Designing a minibinder against a Pseudoalteromonas N-acetyltransferase

The target is an N-acetyltransferase from Pseudoalteromonas, with this sequence: MYQFENDDSQILEQLLREQIVAYNQAHFDAQRLPLGCKFVDENQQVVAAVAAQLFGNWLQINWLWCDEKARGQGLASKLLSAIELKGKQLGALQVQLDTLDFQAKPFYERRGYEVKYQLDNYPCSGTRYFMEKSLS

The starting minibinder is: MTLREQVAKLLDKIFTLGMQVVFDNEAEGTDEERFAFAMKNERFAELMRELQRYHDAYGENLGLTKPELNLFRYYMKAYKLYKEGVLASN

Predicted structure:
């Protein structure tokens, strides 16, 4: 007999992720590979960076950031082009990211990304755009 | 280091230096054109010759993961096209 329990913990979330990952491994031969590129200053401090994940045919860009002091020098564009090339060279066919309505949607659109889905009222009154670009 | 680890580290150096050379010089063009530009840098050219030596010695029998092998193939193809372009231009 199974008993119902409430559990809001991160421990439960981690357990579920492990179970789903284990189940999925029987269905495809791909592992998540973290990727990234950065610009550093003379003191080796990161002033701009991109963080992504390769998963089979897909590159997922999770974060693209440029420190305020380094803005206006094209670093974000260079990082985007570099991570896209790296993903393509490693075998990705598509790249995906999401961005909020006040962030950088026009920046990605000018670089060939297209909105495929959106969440309205996110998190409250804004919009979250899910965007994709072909790397092939 | 294992053979796989040696080649993977070399591939990382090639990507990193290639992007540094392209960005530092604001090089533009296709992937092929930017590869050719990077080949003008002696250190990048040395790394590519080293990669070629691994290919000559082992082919693709390097123990690479699938993403690493894709990257290896990318650079070997780019280098082959570069060399063919140099010969065709003479």
């Amino acid at each position: 007999m199974y008993q119902f329990e409430n559990d809001d913990s991160q421990i439960l979330e981690q357990l579920l992720r492990e179970q789903i990952v284990a189940y999925n491994q029987a269905h495809f031969d791909a592992q998540r590979l973290p990727l990234g590129c950065k610009f550093v200053d003379e003191n080796q401090q990161v002033v701009a960076a991109v963080a992504a994940q390769l998963f089979g045919n897909w590159l997922q860009i999770n974060w693209l950031w440029c420190d305020e002091k380094a803005r206006g020098q094209g670093l974000a564009s260079k990082l985007l082009s570099a991570i896209e090339l790296k993903g393509k060279q490693l075998g990705a066919l598509q790249v995906q990211l999401d961005t909020l309505d006040f962030q950088a949607k026009p920046f990605y659109e000018r670089r060939g990304y297209e909105v495929k889905y959106q969440l309205d009222n996110y998190p409250c009154s804004g919009t979250r755009y899910f965007m994709e670009k072909s790397l092939s | 280091m294992t053979l796989r680890e040696q080649v993977a580290k070399l591939l990382d150096k090639i990507f990193t230096l290639g992007m540094q050379v392209v960005f530092d010089n604001e090089a533009e063009g296709t992937d092929e054109e930017r590869f050719a530009f990077a080949m003008k840098n002696e250190r990048f050219a040395e790394l590519m010759r080293e990669l070629q030596r691994y290919h000559d010695a082992y082919g693709e029998n390097l123990g690479l993961t699938k993403p690493e092998l894709n990257l290896f193939r990318y650079y070997m193809k780019a280098y082959k096209l570069y060399k063919e372009g140099v010969l065709a231009s003479n």

Binding has not been measured, and every structure and outcome described here is a computational prediction.

The first candidate carries T2→S, and computed binding is essentially unchanged. Binder position 2 lies in a loop at the start of the chain, where neither threonine nor the smaller serine makes lasting contact with the target. The starting design remains the current lead.

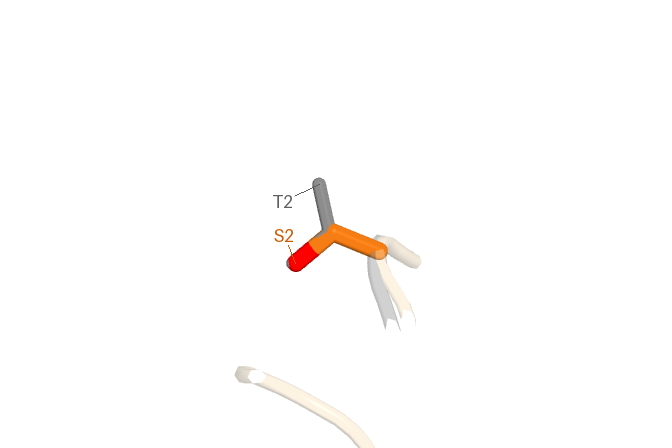
T2→S has no target residue near enough to draw; close-ups show the old side chain in gray, the new one in orange and any target residues in blue. Only one of the repeated predictions is pictured each time, with dashes for its possible hydrogen bonds; the text counts only contacts that most of the models share.

F15→Y + F23→E is expected to reduce affinity sharply. In the current lead, both phenylalanines project from helix 1: F15 rests against the target's A82, K86 and Q89, and F23 against its F39, K78 and A82. With a hydroxyl added to one ring and the other exchanged for a carboxylate, the binder can no longer be placed on the target with confidence. The added polarity may be responsible, but the effects of the two replacements cannot be separated here. Neither is kept.

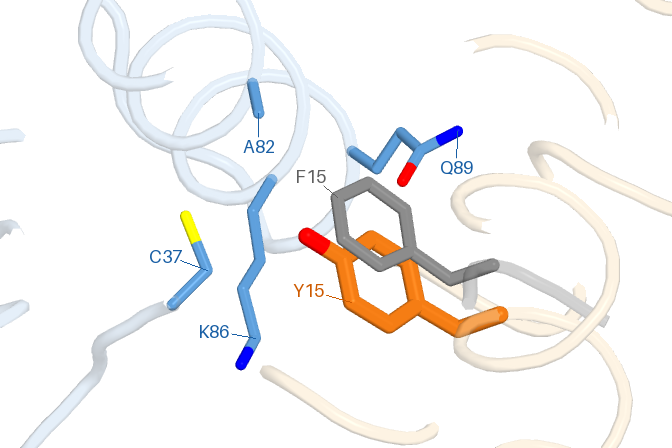
F15→Y is shown with target residues C37, A82, K86 and Q89.

With F23→Y, computed binding goes down, and the replacement is dropped. The tyrosine still lies against the target's K78 and forms a hydrogen bond to its backbone, but it loses phenylalanine's contacts with target F39 and A82. This patch seems to prefer a wholly nonpolar ring, and the new bond apparently does not repay the lost packing.

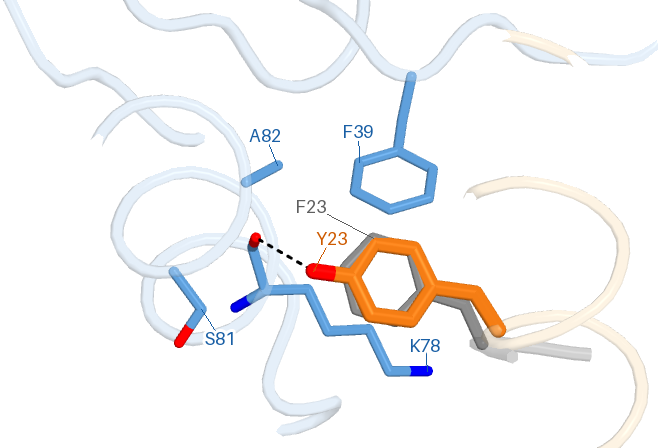
F23→Y is shown among the target's F39, K78, S81 and A82.

The F23→Q candidate is expected to be a much weaker binder. Like tyrosine, glutamine touches the target's K78 and bonds to its backbone while giving up target F39 and A82. Elsewhere, binder F15 shifts from target Q89 to L85, binder Y74 gains a hydrogen bond to target Q89, and binder E26 loses its salt bridge to target K78. The penalty may exceed tyrosine's because glutamine offers no ring to cover the nonpolar surface. The current lead keeps F23.

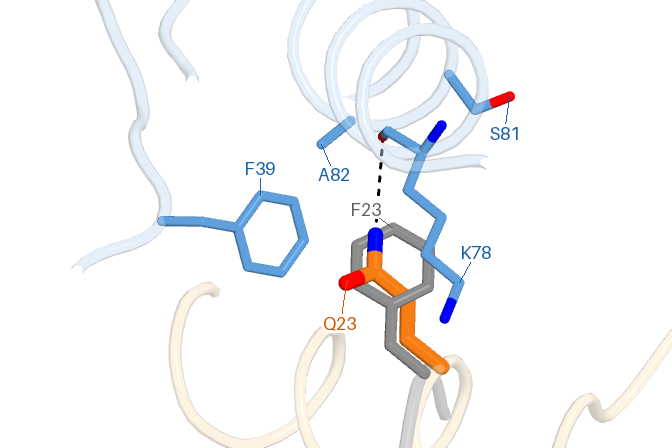
F23→Q appears beside target residues F39, K78, S81 and A82.

F15→E + P67→Y is expected to reduce affinity. On helix 1, glutamate keeps contact with the target's K86 but not with A82 or Q89. On helix 4, tyrosine preserves proline's contacts with target L54 and L90, extends to target Q31 and L33, and hydrogen bonds to the backbone of target Q31 and G56. Binder Y75 also settles against target Q89, while binder N70 leaves target G91. One replacement thus sheds contacts as the other adds them, and the pair is not carried forward.

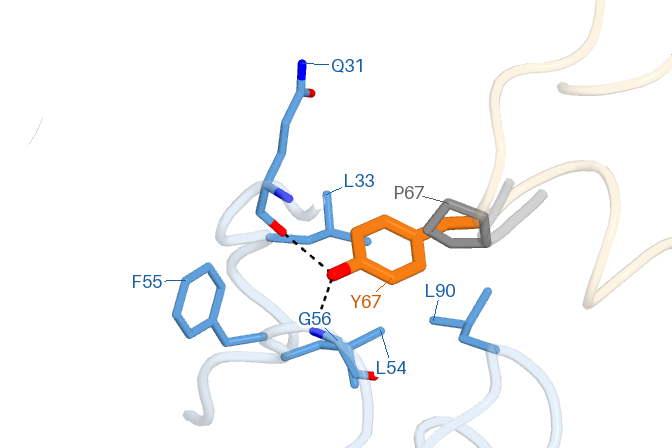
P67→Y is shown with the target's Q31, L33, L54, F55, G56 and L90.

When F15→E is made alone, computed binding goes down steeply. Again the glutamate touches only the target's K86, and binder Y75 moves against target Q89. A carboxylate near a lysine might look attractive, but no salt bridge appears, and the ring's nonpolar packing is probably what matters. Since the preceding pair fares less badly, P67→Y seems to offset part of the damage, although that does not show it would help with F15 intact. The starting design is still the current lead.

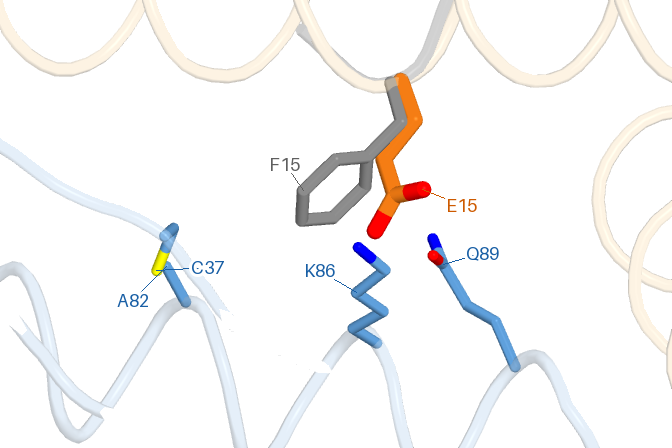
F15→E is drawn with target residues C37, A82, K86 and Q89.

L11→M + E32→Q is expected to enhance affinity. The first replacement puts a more flexible nonpolar side chain on helix 1, and the second removes a negative charge from helix 2. Neither position holds a steady contact with the target before or after, and the only interface change is that binder F15 no longer touches target Q89. The contacts do not explain the gain, and neither replacement can take the credit alone. Both pass into the current lead.

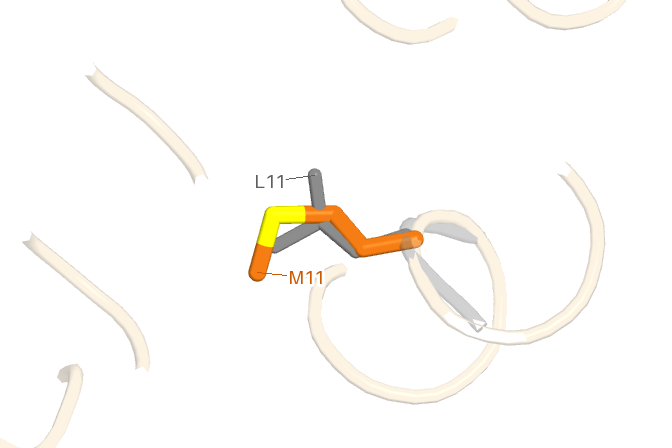
L11→M is shown with no target residue close enough to be drawn.

With Y74→W, computed binding goes up. On helix 4, tryptophan lies against the target's Q89 just as tyrosine does, and binder F15 now reaches target L85. The broader indole ring may fill the space along this target helix more fully and help the neighboring side chains seat against it. This candidate becomes the current lead.

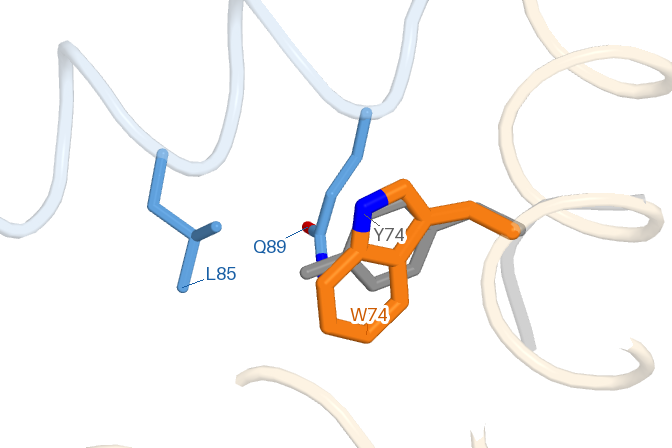
Y74→W appears next to the target's L85 and Q89.

The L71→Q candidate is expected to be a stronger binder. Leucine at this helix 4 position touches the target's Q89 and L90, and its backbone hydrogen bonds to the backbone of Q89. Glutamine preserves all of this and adds a further hydrogen bond to Q89. Nearby, binder W74 gains contact with target L85, and binder Y75 closes against target Q89. A flexible, unbranched side chain may let helix 4 fit more snugly, so the gain need not come from the new bond. Q71 joins the current lead.

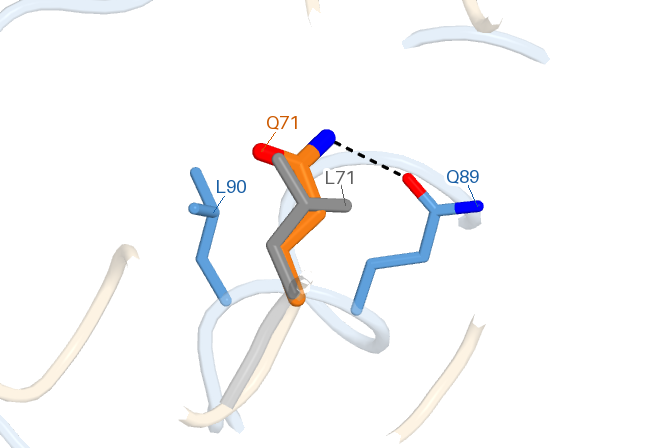
L71→Q is shown with target residues Q89 and L90.

H55→K leaves computed binding about where it is. This position is on helix 3, and neither histidine nor lysine engages the target steadily, so the added positive charge has no evident partner across the interface. The current lead is unchanged.

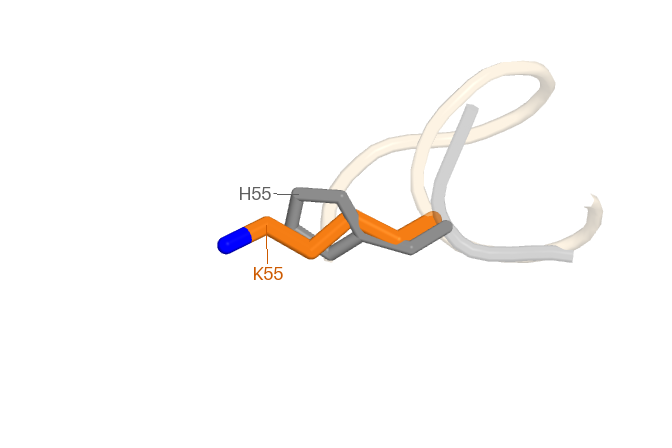
H55→K is drawn without target residues, as none lies close enough.

E68→M is expected to have little effect on affinity. The glutamate on helix 4 only grazes the target's L90, and methionine does the same. A nonpolar side chain could in principle suit a leucine neighbor, but this position seems too peripheral to benefit. The binder keeps E68.

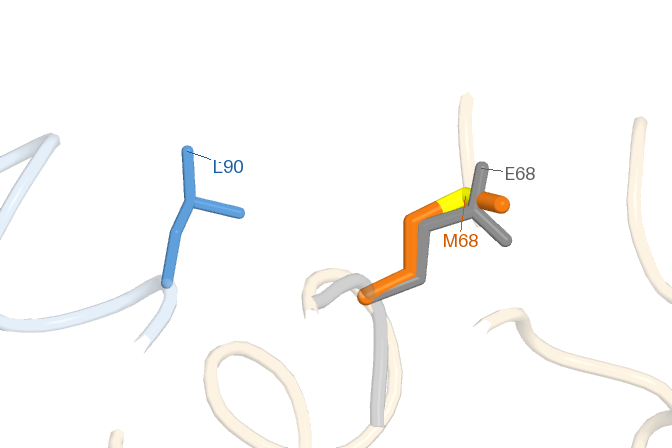
E68→M is shown near the target's L90.

For F15→T + N70→V, computed binding goes down by a large margin. Phenylalanine covers the target's A82, L85 and K86, whereas the small threonine merely brushes its Q89. On helix 4, valine still touches target L90 but cannot make asparagine's hydrogen bond to that residue's backbone, and contact with target G91 disappears. Binder R34 gains a hydrogen bond to target S81, while binder E26 loses its salt bridge to target K78 and binder D31 leaves target L85. Either replacement could plausibly do harm, and their shares are unknown. Both are discarded.

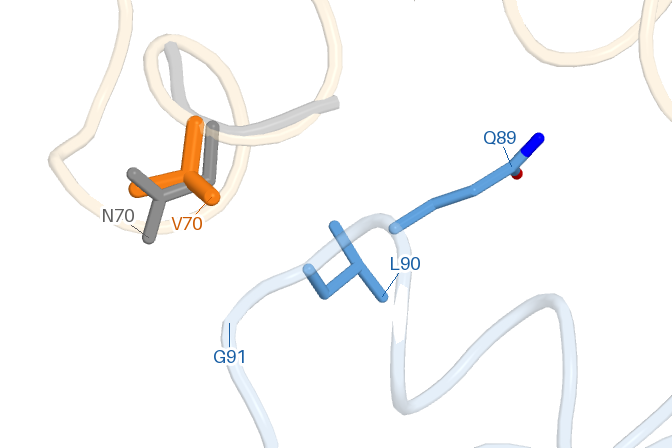
N70→V is shown with target residues Q89, L90 and G91.

The candidate with F23→Q + P67→D is expected to be a weaker binder and is set aside. Glutamine again gives up the target's F39 and A82, staying against K78 and bonding to its backbone. Aspartate retains proline's contacts with target L54 and L90, though it brings a charge to these leucines. Binder E26 and D31 lose their respective contacts with target K78 and L85. The decline is milder than for F23→Q alone, but the current lead has changed since then, so P67→D cannot be credited with softening it.

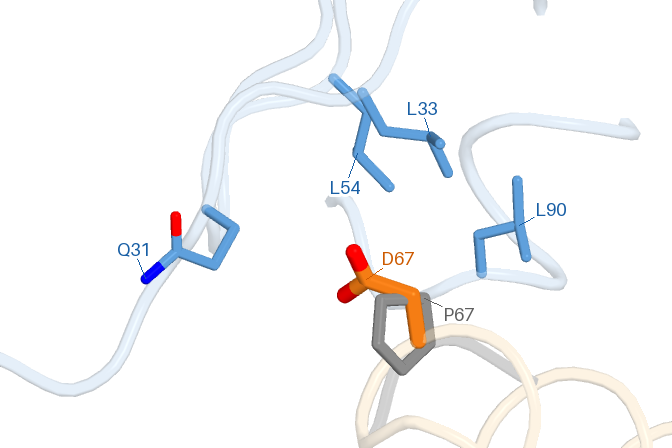
P67→D is drawn among the target's Q31, L33, L54 and L90.

Computed binding holds steady with R34→H. The arginine on helix 2 has only a glancing contact with the target's S81, and the shorter histidine has no lasting contact at all. That touch apparently contributes little, and the current lead stays as it is.

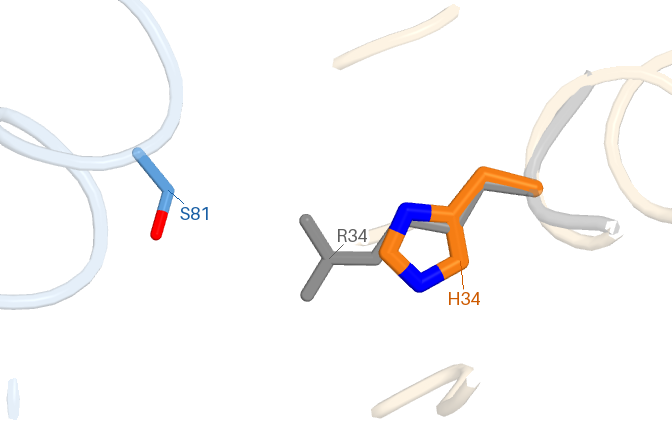
R34→H appears with target residue S81.

E26→Y is expected to leave affinity much the same. The glutamate sits in a binder loop and forms a salt bridge with the target's K78, which tyrosine only skims. The bridge therefore looks dispensable, perhaps because charges at a protein surface are often nearly as well satisfied by water as by each other. The replacement is not adopted.

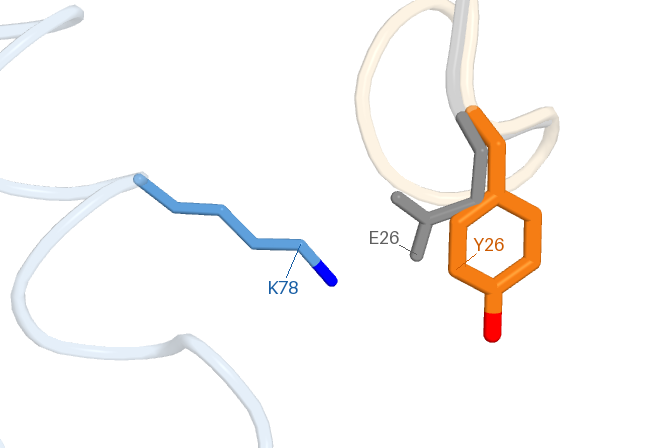
E26→Y is shown beside the target's K78.

With Q71→M, computed binding hardly moves. Methionine keeps the backbone hydrogen bond to the target's Q89 and the contacts with its Q89 and L90, but lacks glutamine's additional hydrogen bond. That bond thus seems unnecessary. Glutamine and methionine have similar length and flexibility, which supports the idea that shape accounts for the earlier gain over leucine. The current lead retains Q71.

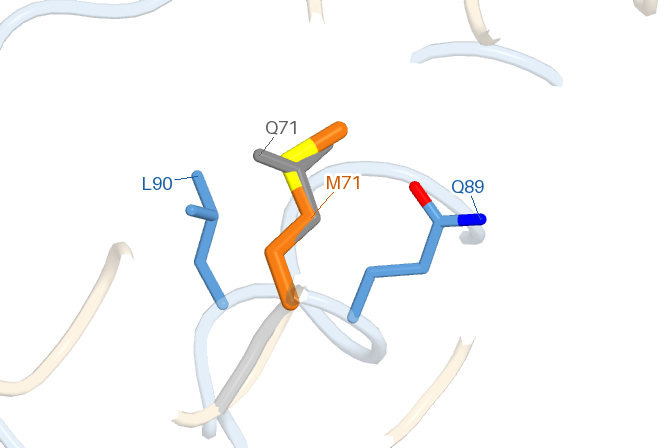
Q71→M is drawn with target residues Q89 and L90.

F23→E is expected to reduce affinity. Glutamate stays against the target's K78 without forming a salt bridge, and contact with target F39 and A82 is lost. Binder E26 also parts from target K78, and binder D31 from target L85. As with tyrosine and glutamine here, the likely cost is leaving the nonpolar patch uncovered, so F23 stays.

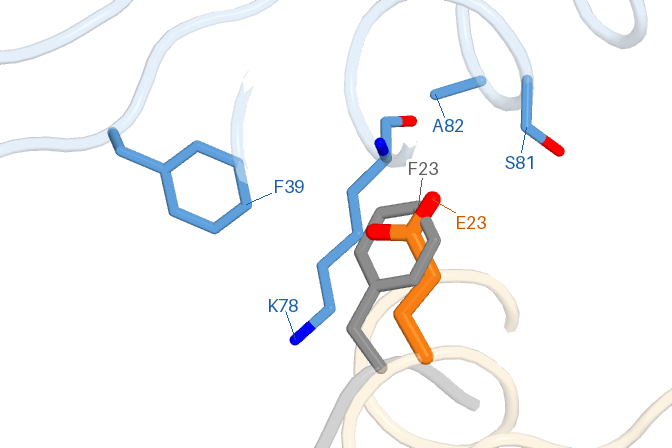
F23→E is shown with the target's F39, K78, S81 and A82.

R34→Q + M76→I makes no appreciable difference to computed binding. Glutamine gives up arginine's faint contact with the target's S81, and position 76 on helix 4 has no steady target contact as either methionine or isoleucine. Both seem to lie outside the working interface, and neither replacement is carried forward.

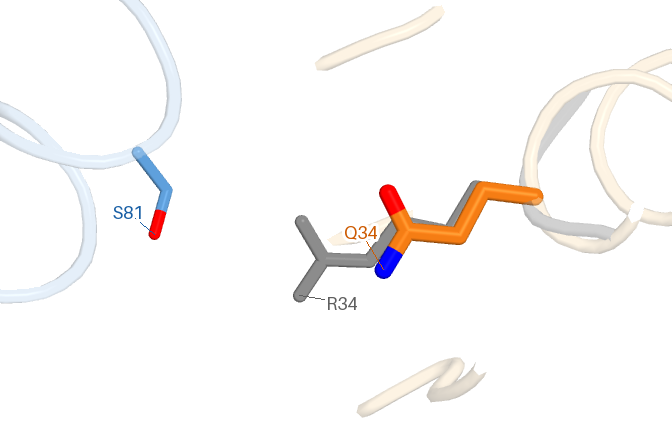
R34→Q is drawn with target residue S81.

The P67→I + Q71→F candidate is expected to be a weaker binder. Isoleucine keeps the target's L54 and L90 and adds its L33. Phenylalanine keeps the backbone bond to target Q89 and the contacts with Q89 and L90, but loses glutamine's extra hydrogen bond. Methionine loses that bond without penalty, so the contacts do not readily explain the decline. The ring may be too bulky, or proline may help shape helix 4, and this pair cannot distinguish those possibilities. The current lead stands.

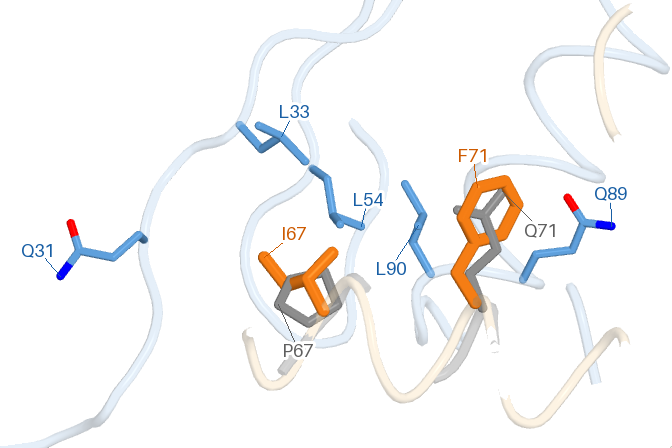
P67→I + Q71→F is shown with the target's Q31, L33, L54, Q89 and L90.

The best design overall carries L11→M + E32→Q + L71→Q + Y74→W. It is expected to be a much stronger binder than the starting design, and its interface is predicted with confidence.

Its sequence is: MTLREQVAKLMDKIFTLGMQVVFDNEAEGTDQERFAFAMKNERFAELMRELQRYHDAYGENLGLTKPELNQFRWYMKAYKLYKEGVLASN

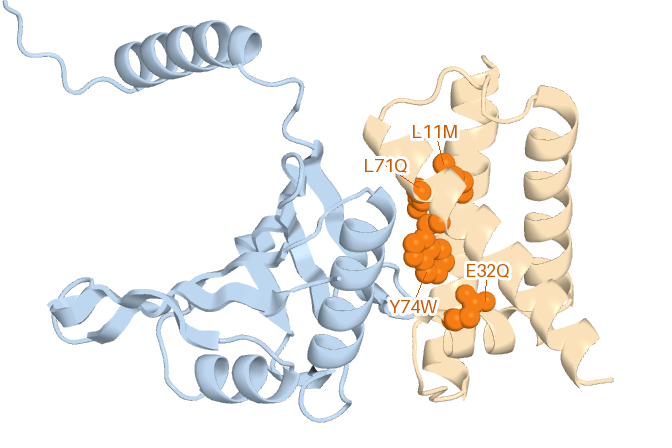
The whole final complex is shown with the target in pale blue, the binder in pale orange and the side chains that differ from the start as orange spheres.

The predictions favor a binder that covers the target helix from K78 to L90 with nonpolar side chains. On binder helix 1, F15 lies over target A82, L85 and K86, and F23 over target F39, K78 and A82, with the untested binder M19 also touching A82. Phenylalanine is preferred at both 15 and 23: every candidate that puts a polar or charged residue at either has lower computed binding, even when the change is only to tyrosine or brings a new hydrogen bond.

On binder helix 4, the predictions favor a large aromatic at 74, where tryptophan meets target L85 and Q89, and a flexible, slender glutamine or methionine at 71. Binder N70 bonds to the backbone of target L90, binder Y75 bonds to target Q89, and binder P67 rests on target L54 and L90. These are reasonable to preserve, although none is tested alone and tyrosine at 67 shows some promise. Binder M11 and Q32 are favored as a pair, for reasons the contacts do not reveal.

The replacements tried at binder positions 2, 26, 34, 55, 68 and 76 make little predicted difference, while I67 combined with F71 is disfavored. Above all, the predictions argue against trading the nonpolar packing of helix 1 for polar or acidic side chains, even where a target lysine lies next to them.